# Substitutions in a minibinder against bis(5'-nucleosyl)-tetraphosphatase

The target is bis(5'-nucleosyl)-tetraphosphatase [asymmetrical] from Planctomycetia.

Target sequence: MKLKEIRACGVLVMRDEPELSFLLMKHAHRWDLPKGHLDEGETDEECALRELREETGIKAKEIQLIDGFRWITQYEVNSKRFRERCHKTVVIYLAKLLKPVKIKTTEHPDYEWVKWNPPHHIQHQTIDQLLTAVEEFLGQEKK

Starting minibinder: NEEEIEKSLKKVEKYAKKLKGLKAKARARRFRKLLSYYPDVFEVDQLTNKVFVRESVKNFLAKLLKELDLNFEIIVVQ

All structures and outcomes here are computed rather than measured, so read them as likely but unverified predictions.

## 1. Asp45 to Thr

The binder's Asp45 sits in a loop against target Phe82, close to the like charge of target Glu84. Does changing it to Thr enhance binding?

No, predicted binding is essentially unaltered, and the starting design stays. Thr45 rests against both target residues without the repulsion, but the binder's Glu43 and Phe52 lose their packing with target Arg81. The gains and losses may cancel.

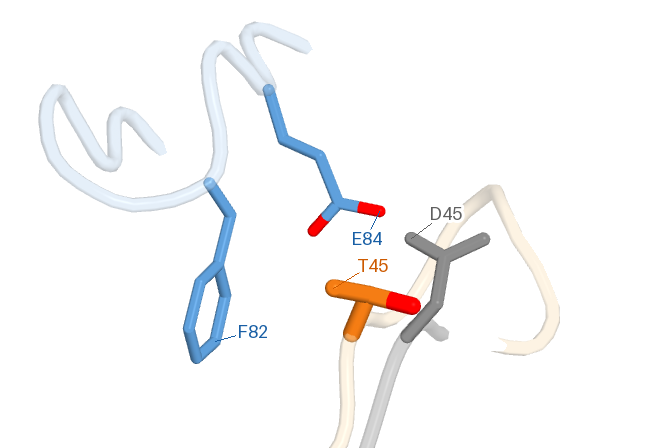
Asp45 to Thr beside target Phe82 and Glu84, with the old side chain gray, the new one orange and target residues blue. Dashes in these pictures mark polar contacts in a single prediction; the description keeps to bonds found in a majority of the models.

## 2. Tyr37 to His and Glu43 to Asn

Tyr37, in the binder's second helix, lies against target His27, Glu107 and His108, while binder Glu43 forms a salt bridge from a loop to target Arg81. Do His and Asn here make a better, worse or equivalent binder?

A far worse one, by prediction. The candidate has no reliable placement on the target. A smaller ring and a lost negative charge could each be responsible.

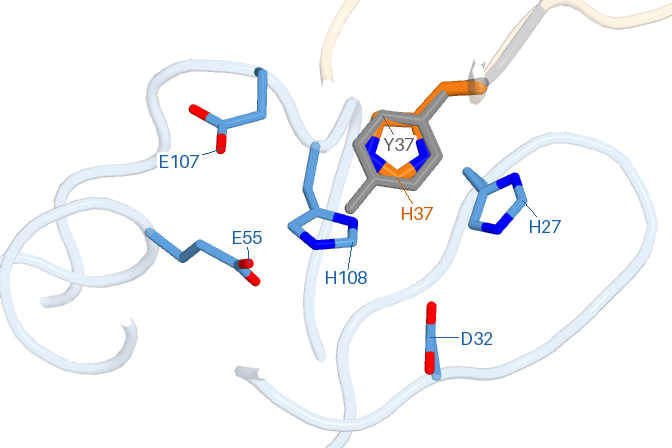
Tyr37 to His, overlaid on the earlier design's pose, near target His27, Asp32, Glu107 and His108.

## 3. Lys25 to Tyr and Arg30 to Tyr

In the binder's second helix, Lys25 only grazes target Asp39, whereas Arg30 touches target Glu54, hydrogen-bonds to target Thr106 and pairs with target Glu107. Is a candidate with Tyr at both positions a stronger binder than the best design so far?

No, it is predicted to be weaker, and its position is uncertain. Removing positive charge beside acidic target residues is a plausible cause.

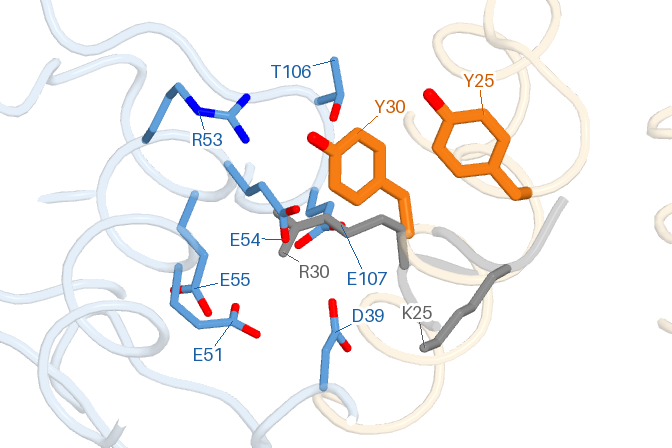
Arg30 to Tyr and Lys25 to Tyr, with target Asp39, Glu54, Thr106 and Glu107.

## 4. Val77 to Arg

Val77, in the binder's second strand, just brushes target Arg81. What is the net effect of making it Arg?

A net loss in predicted binding, with no dependable arrangement of the complex. The new positive charge may repel target Arg81.

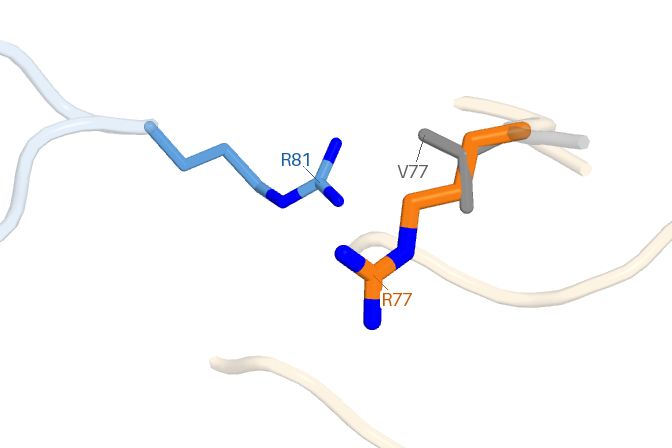
Val77 to Arg, placed on the earlier design's pose, next to target Arg81.

## 5. Tyr15 to Leu

Tyr15, in the binder's first helix, leans on target Thr106 and Glu107. Does Leu here enhance binding?

Yes, predicted binding is greatly enhanced, and this becomes the best design so far. Leu15 settles against target Pro109, a good nonpolar match. The binder's Lys18 gains a hydrogen bond to target Thr105, and its Leu19 and Ala26 meet target Thr106 and Glu54, respectively. Although a few contacts disappear elsewhere, removing the bulky ring probably lets both helices sit more snugly.

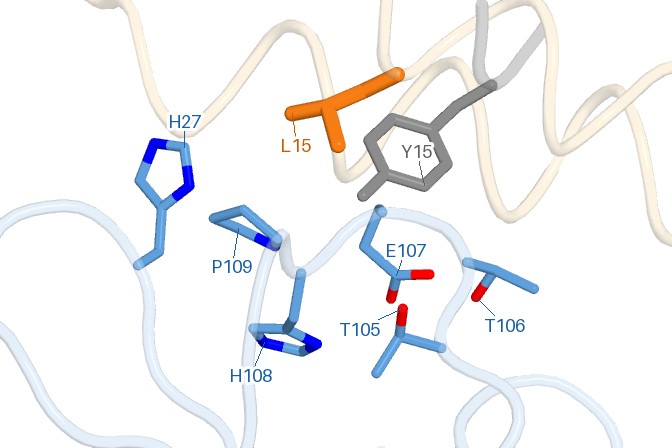
Tyr15 to Leu beside target Thr105, Thr106, Glu107 and Pro109.

## 6. Arg30 to Lys and Phe52 to Tyr

With Leu15 carried forward, binder Arg30 forms salt bridges with target Glu51, Glu54, Glu55 and Glu107. Phe52, in the binder's first strand, touches target Arg81 and Phe82. Do Lys30 and Tyr52 leave the binder better, worse or equivalent?

Far worse, according to the prediction. Tyr52 keeps the same partners, and Lys30 keeps the salt bridges but no longer packs against target Glu107. These contacts hardly explain so large a drop, though arginine's broad charged tip may fit the acidic cluster better.

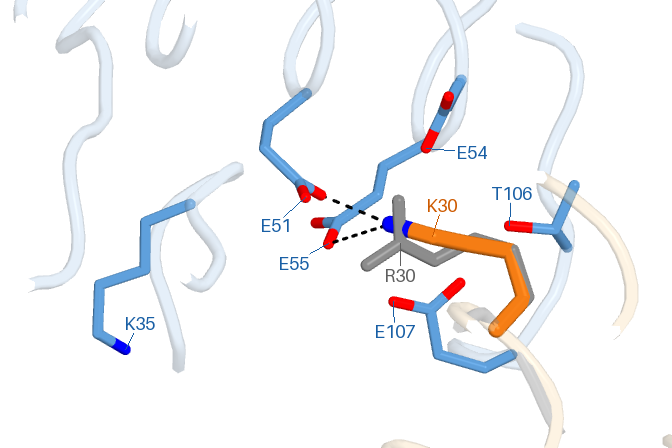
Arg30 to Lys among target Glu51, Glu54, Glu55 and Glu107.

## 7. Leu15 to Ser and Lys33 to Glu

Binder Leu15 touches target Pro109. Lys33, in the binder's second helix, pairs with target Glu55 and hydrogen-bonds to the backbone of target Lys35. Is the candidate with Ser15 and Glu33 a stronger binder?

No, it is expected to be far weaker, and no trustworthy binding position emerges. Ser offers little nonpolar surface, and Glu brings negative charge to an acidic site, so either could hurt.

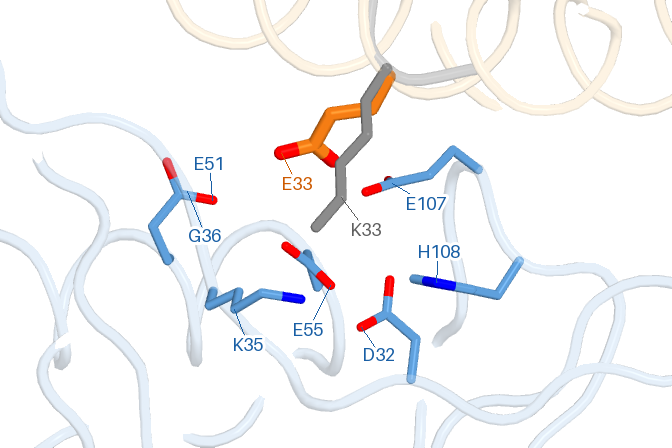
Lys33 to Glu, superimposed on the earlier design's pose, near target Asp32, Lys35, Glu55 and Glu107.

## 8. Gln46 to Glu and Phe52 to Tyr

The binder's loop residue Gln46 touches target Ile6, and its backbone hydrogen-bonds to target His37. Binder Phe52 meets target Arg81 and Phe82. What is the net effect of Glu46 with Tyr52?

Essentially none on predicted binding, so neither is kept. Glu46 adds a hydrogen bond to target His37 and a salt bridge with target Lys88, while Tyr52 retains its neighbors. The new polar contacts may only repay the cost of shedding water.

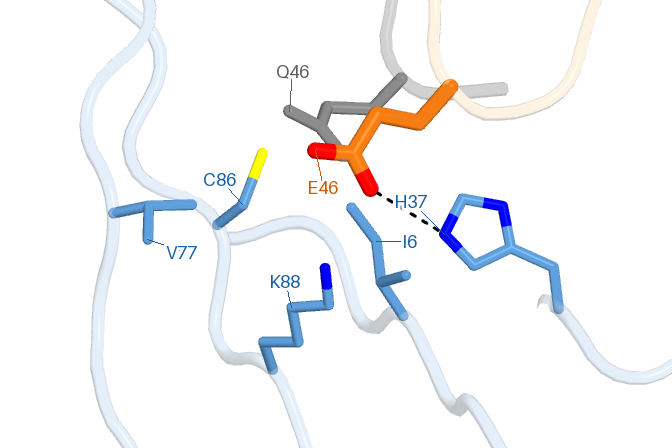
Gln46 to Glu with target Ile6, His37 and Lys88.

## 9. Lys33 to Met and Glu43 to Lys

The binder's Lys33 and Glu43 each face an opposite charge, on target Glu55 and Arg81, respectively. Do Met33 and Lys43 enhance binding?

No, computed binding is sharply diminished, and the binder cannot be placed with confidence. Met cannot form a salt bridge, and Lys would face a like charge. Both may contribute.

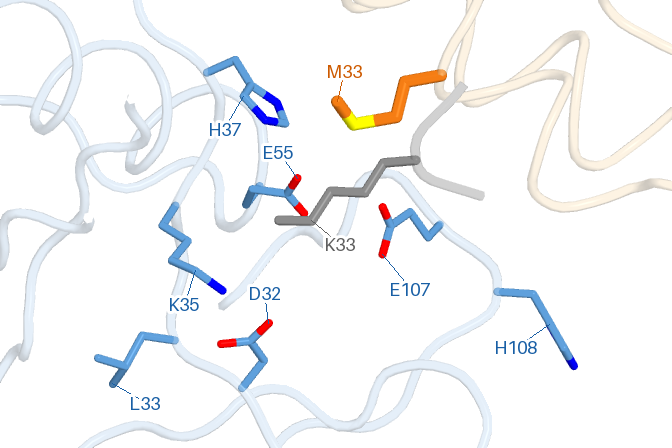
Lys33 to Met near target Asp32, Lys35, Glu55 and Glu107.

## 10. Tyr37 to Arg

Binder Tyr37 now nestles against target His27 and His108, with hydrogen bonds to target Asp32 and His108. Does Arg make a better, worse or equivalent binder?

A far worse one is predicted. Arg37 still reaches both histidines but loses the hydrogen bond to target Asp32, and binder Tyr38 loses its own to target His27. The site seems to prefer tyrosine's ring and hydroxyl to a flexible positive side chain, despite the acids nearby.

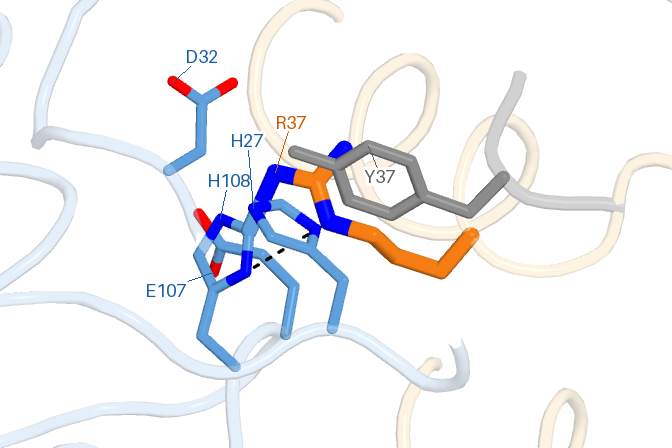
Tyr37 to Arg with target His27, Asp32, Glu107 and His108.

## 11. Ala26 to His and Phe52 to Pro

Ala26, in the binder's second helix, sits against target Glu54, and binder Phe52 against target Arg81 and Phe82. Is a candidate with His26 and Pro52 stronger than the best design so far?

No, modelled binding is far weaker, with no clear docking position. His may crowd a close approach, while Pro removes an aromatic ring and may distort the strand.

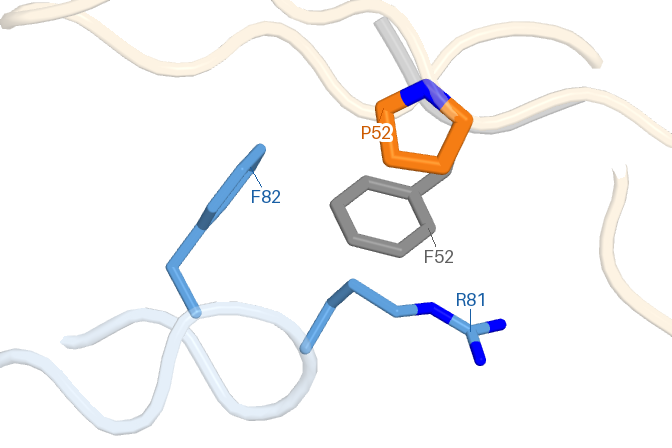
Phe52 to Pro, overlaid on the earlier design's pose, beside target Arg81 and Phe82.

## 12. Glu43 to Trp and Arg54 to Asp

Binder Glu43 pairs with target Arg81, while the binder's loop residue Arg54 has no lasting target contact. What is the net effect of Trp43 with Asp54?

A net gain in predicted binding, and both join Leu15 in the best design so far. Trp43 spreads across the target's Val77, Asn78, Ser79, Phe82, Glu84, Arg85 and Cys86, and binder Asp54 takes over the salt bridge to target Arg81. The pair probably buries more surface while preserving the charge pairing, but neither substitution can be credited alone.

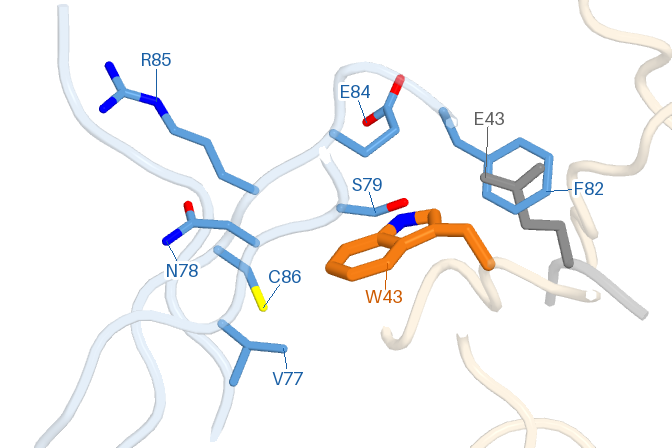
Glu43 to Trp against target Val77, Asn78, Ser79, Phe82, Glu84 and Cys86.

## 13. Lys33 to Ser and Trp43 to Met

Binder Lys33 now bridges to target Asp32 and Glu55, and binder Trp43 covers the patch around target Phe82. Do Ser33 and Met43 enhance binding?

No, predicted binding is greatly diminished. Ser33 hydrogen-bonds to target Glu107 but makes no salt bridges, and Met43 only skims target Phe82. The loss may come from either part of the interface, or both.

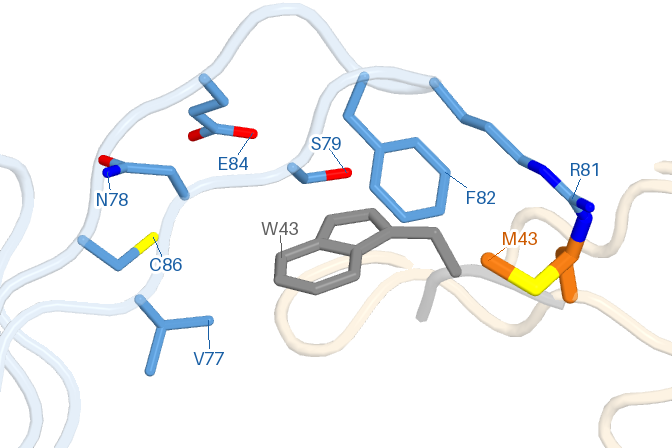
Trp43 to Met near target Val77, Ser79, Phe82 and Cys86.

## 14. Lys11 to Glu and Leu47 to Gln

Lys11, in the binder's first helix, makes no consistent target contact, while its loop residue Leu47 touches target Lys4 and Ile6. Do Glu11 and Gln47 give a better, worse or equivalent binder?

A better one, by prediction, and both are carried forward. Gln47 trades that packing for a hydrogen bond to the backbone of target Glu5, which may suit this largely polar stretch. Binder Glu11 also lacks a steady partner, but could act through overall charge or helix stability, so the credit remains unassigned.

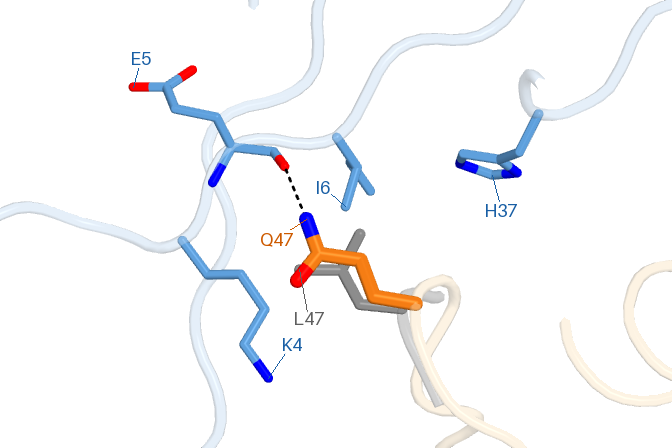
Leu47 to Gln alongside target Lys4, Glu5 and Ile6.

## 15. Arg29 to Tyr and Trp43 to His

Arg29, in the binder's second helix, pairs with target Asp39 and Glu54, though it lies near positive target Arg50. Binder Trp43 covers target Phe82 and its neighbors. Is the candidate with Tyr29 and His43 a stronger binder?

No, it is predicted to be far weaker, and its placement is unreliable. Lost salt bridges, a smaller ring at position 43, or both probably outweigh any relief from repulsion.

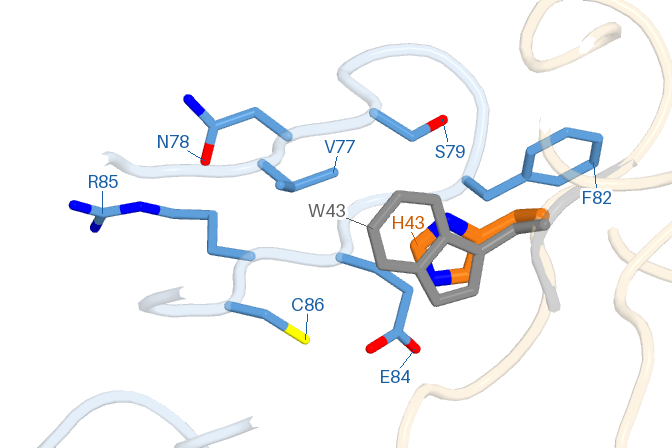
Trp43 to His, set on the earlier design's pose, with target Val77, Ser79, Phe82 and Cys86.

## 16. Leu15 to Lys and Arg30 to Lys

Binder Leu15 rests on target Pro109, and binder Arg30 reaches into the target's glutamate cluster. What is the net effect of Lys at both positions?

A large net loss in computed binding, with no well-defined complex. Lys15 puts a charge at a nonpolar contact. Arg30 to Lys also featured in candidate 6, which casts suspicion on it without isolating it.

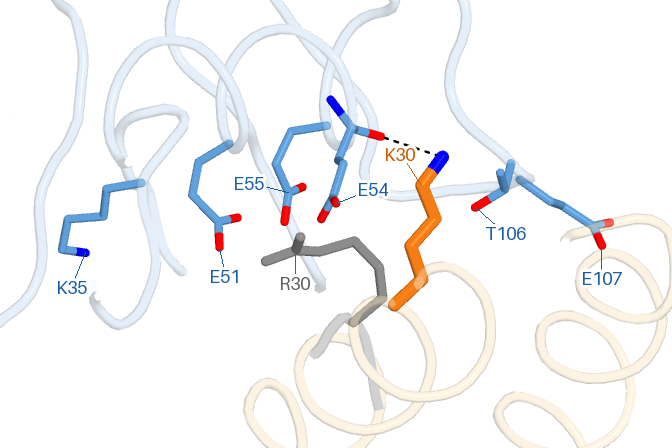
Arg30 to Lys beside target Glu51, Glu54, Glu55 and Glu107.

## 17. Trp43 to Glu and Phe52 to Tyr

The binder's Trp43 and Phe52 both touch target Phe82, and Trp43 also covers the surrounding patch. Do Glu43 and Tyr52 enhance binding?

No, predicted binding is diminished. Glu43 hydrogen-bonds to target Ser79 and the backbone of target Arg81 but covers less of the patch, and binder Gln46 loses target Ile6. Tyr52 still meets target Phe82 and appeared tolerated in candidate 8, so losing Trp is the likelier cause.

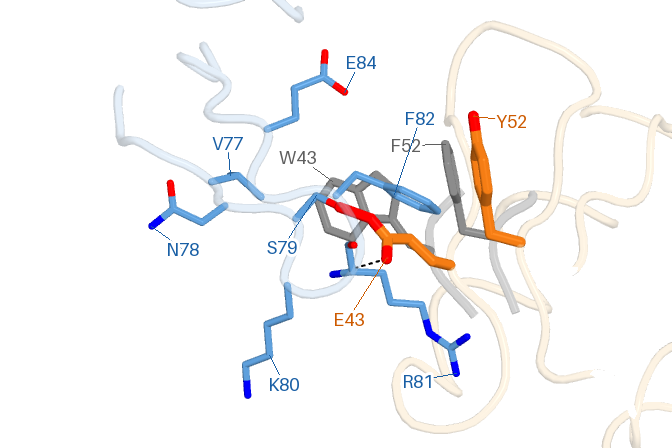
Trp43 to Glu and Phe52 to Tyr, with target Val77, Ser79, Arg81 and Phe82.

## What this target wants from a binder

The overall best is candidate 14, predicted to bind far better than the start, with a confidently modelled interface. It carries Lys11 to Glu, Tyr15 to Leu, Glu43 to Trp, Leu47 to Gln and Arg54 to Asp.

Final design: NEEEIEKSLKEVEKLAKKLKGLKAKARARRFRKLLSYYPDVFWVDQQTNKVFVDESVKNFLAKLLKELDLNFEIIVVQ

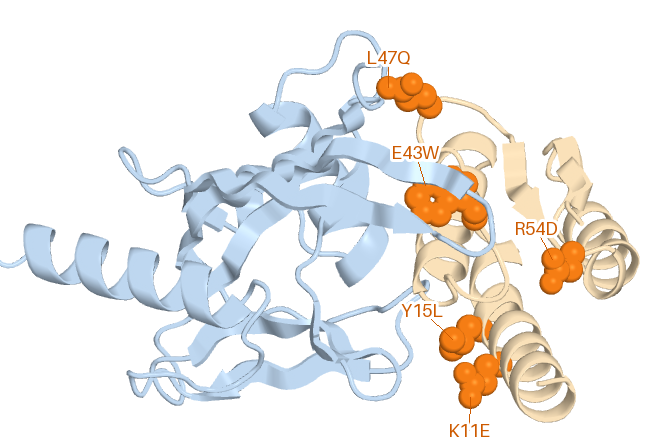
The final complex, with the target pale blue, the binder pale orange and side chains that differ from the start as orange spheres.

The predictions favor a positively charged helix facing the target's acidic residues. Binder Arg29 pairs with target Asp39 and Glu54, binder Arg30 with target Glu51, Glu54, Glu55 and Glu107, and binder Lys33 with target Asp32 and Glu55. Further along that helix they favor Tyr37, which packs with target His27 and His108 and hydrogen-bonds to target Asp32.

Around this charged center, they favor nonpolar side chains sized to their sites. Binder Leu15 against target Pro109 is the clearest single gain. Binder Trp43 covers the broad patch around target Phe82, accompanied by a ring at binder position 52 and an acid at 54 for target Arg81. Polar Gln47 on the binder reaches the backbone of target Glu5.

The predictions argue against Arg at binder positions 37 and 77. With less certainty, because these substitutions came in pairs, they also argue against removing the helix's positive charges at 29, 30 or 33, swapping Arg30 for Lys, shrinking Trp43, making position 15 polar, enlarging Ala26 or putting Pro at 52.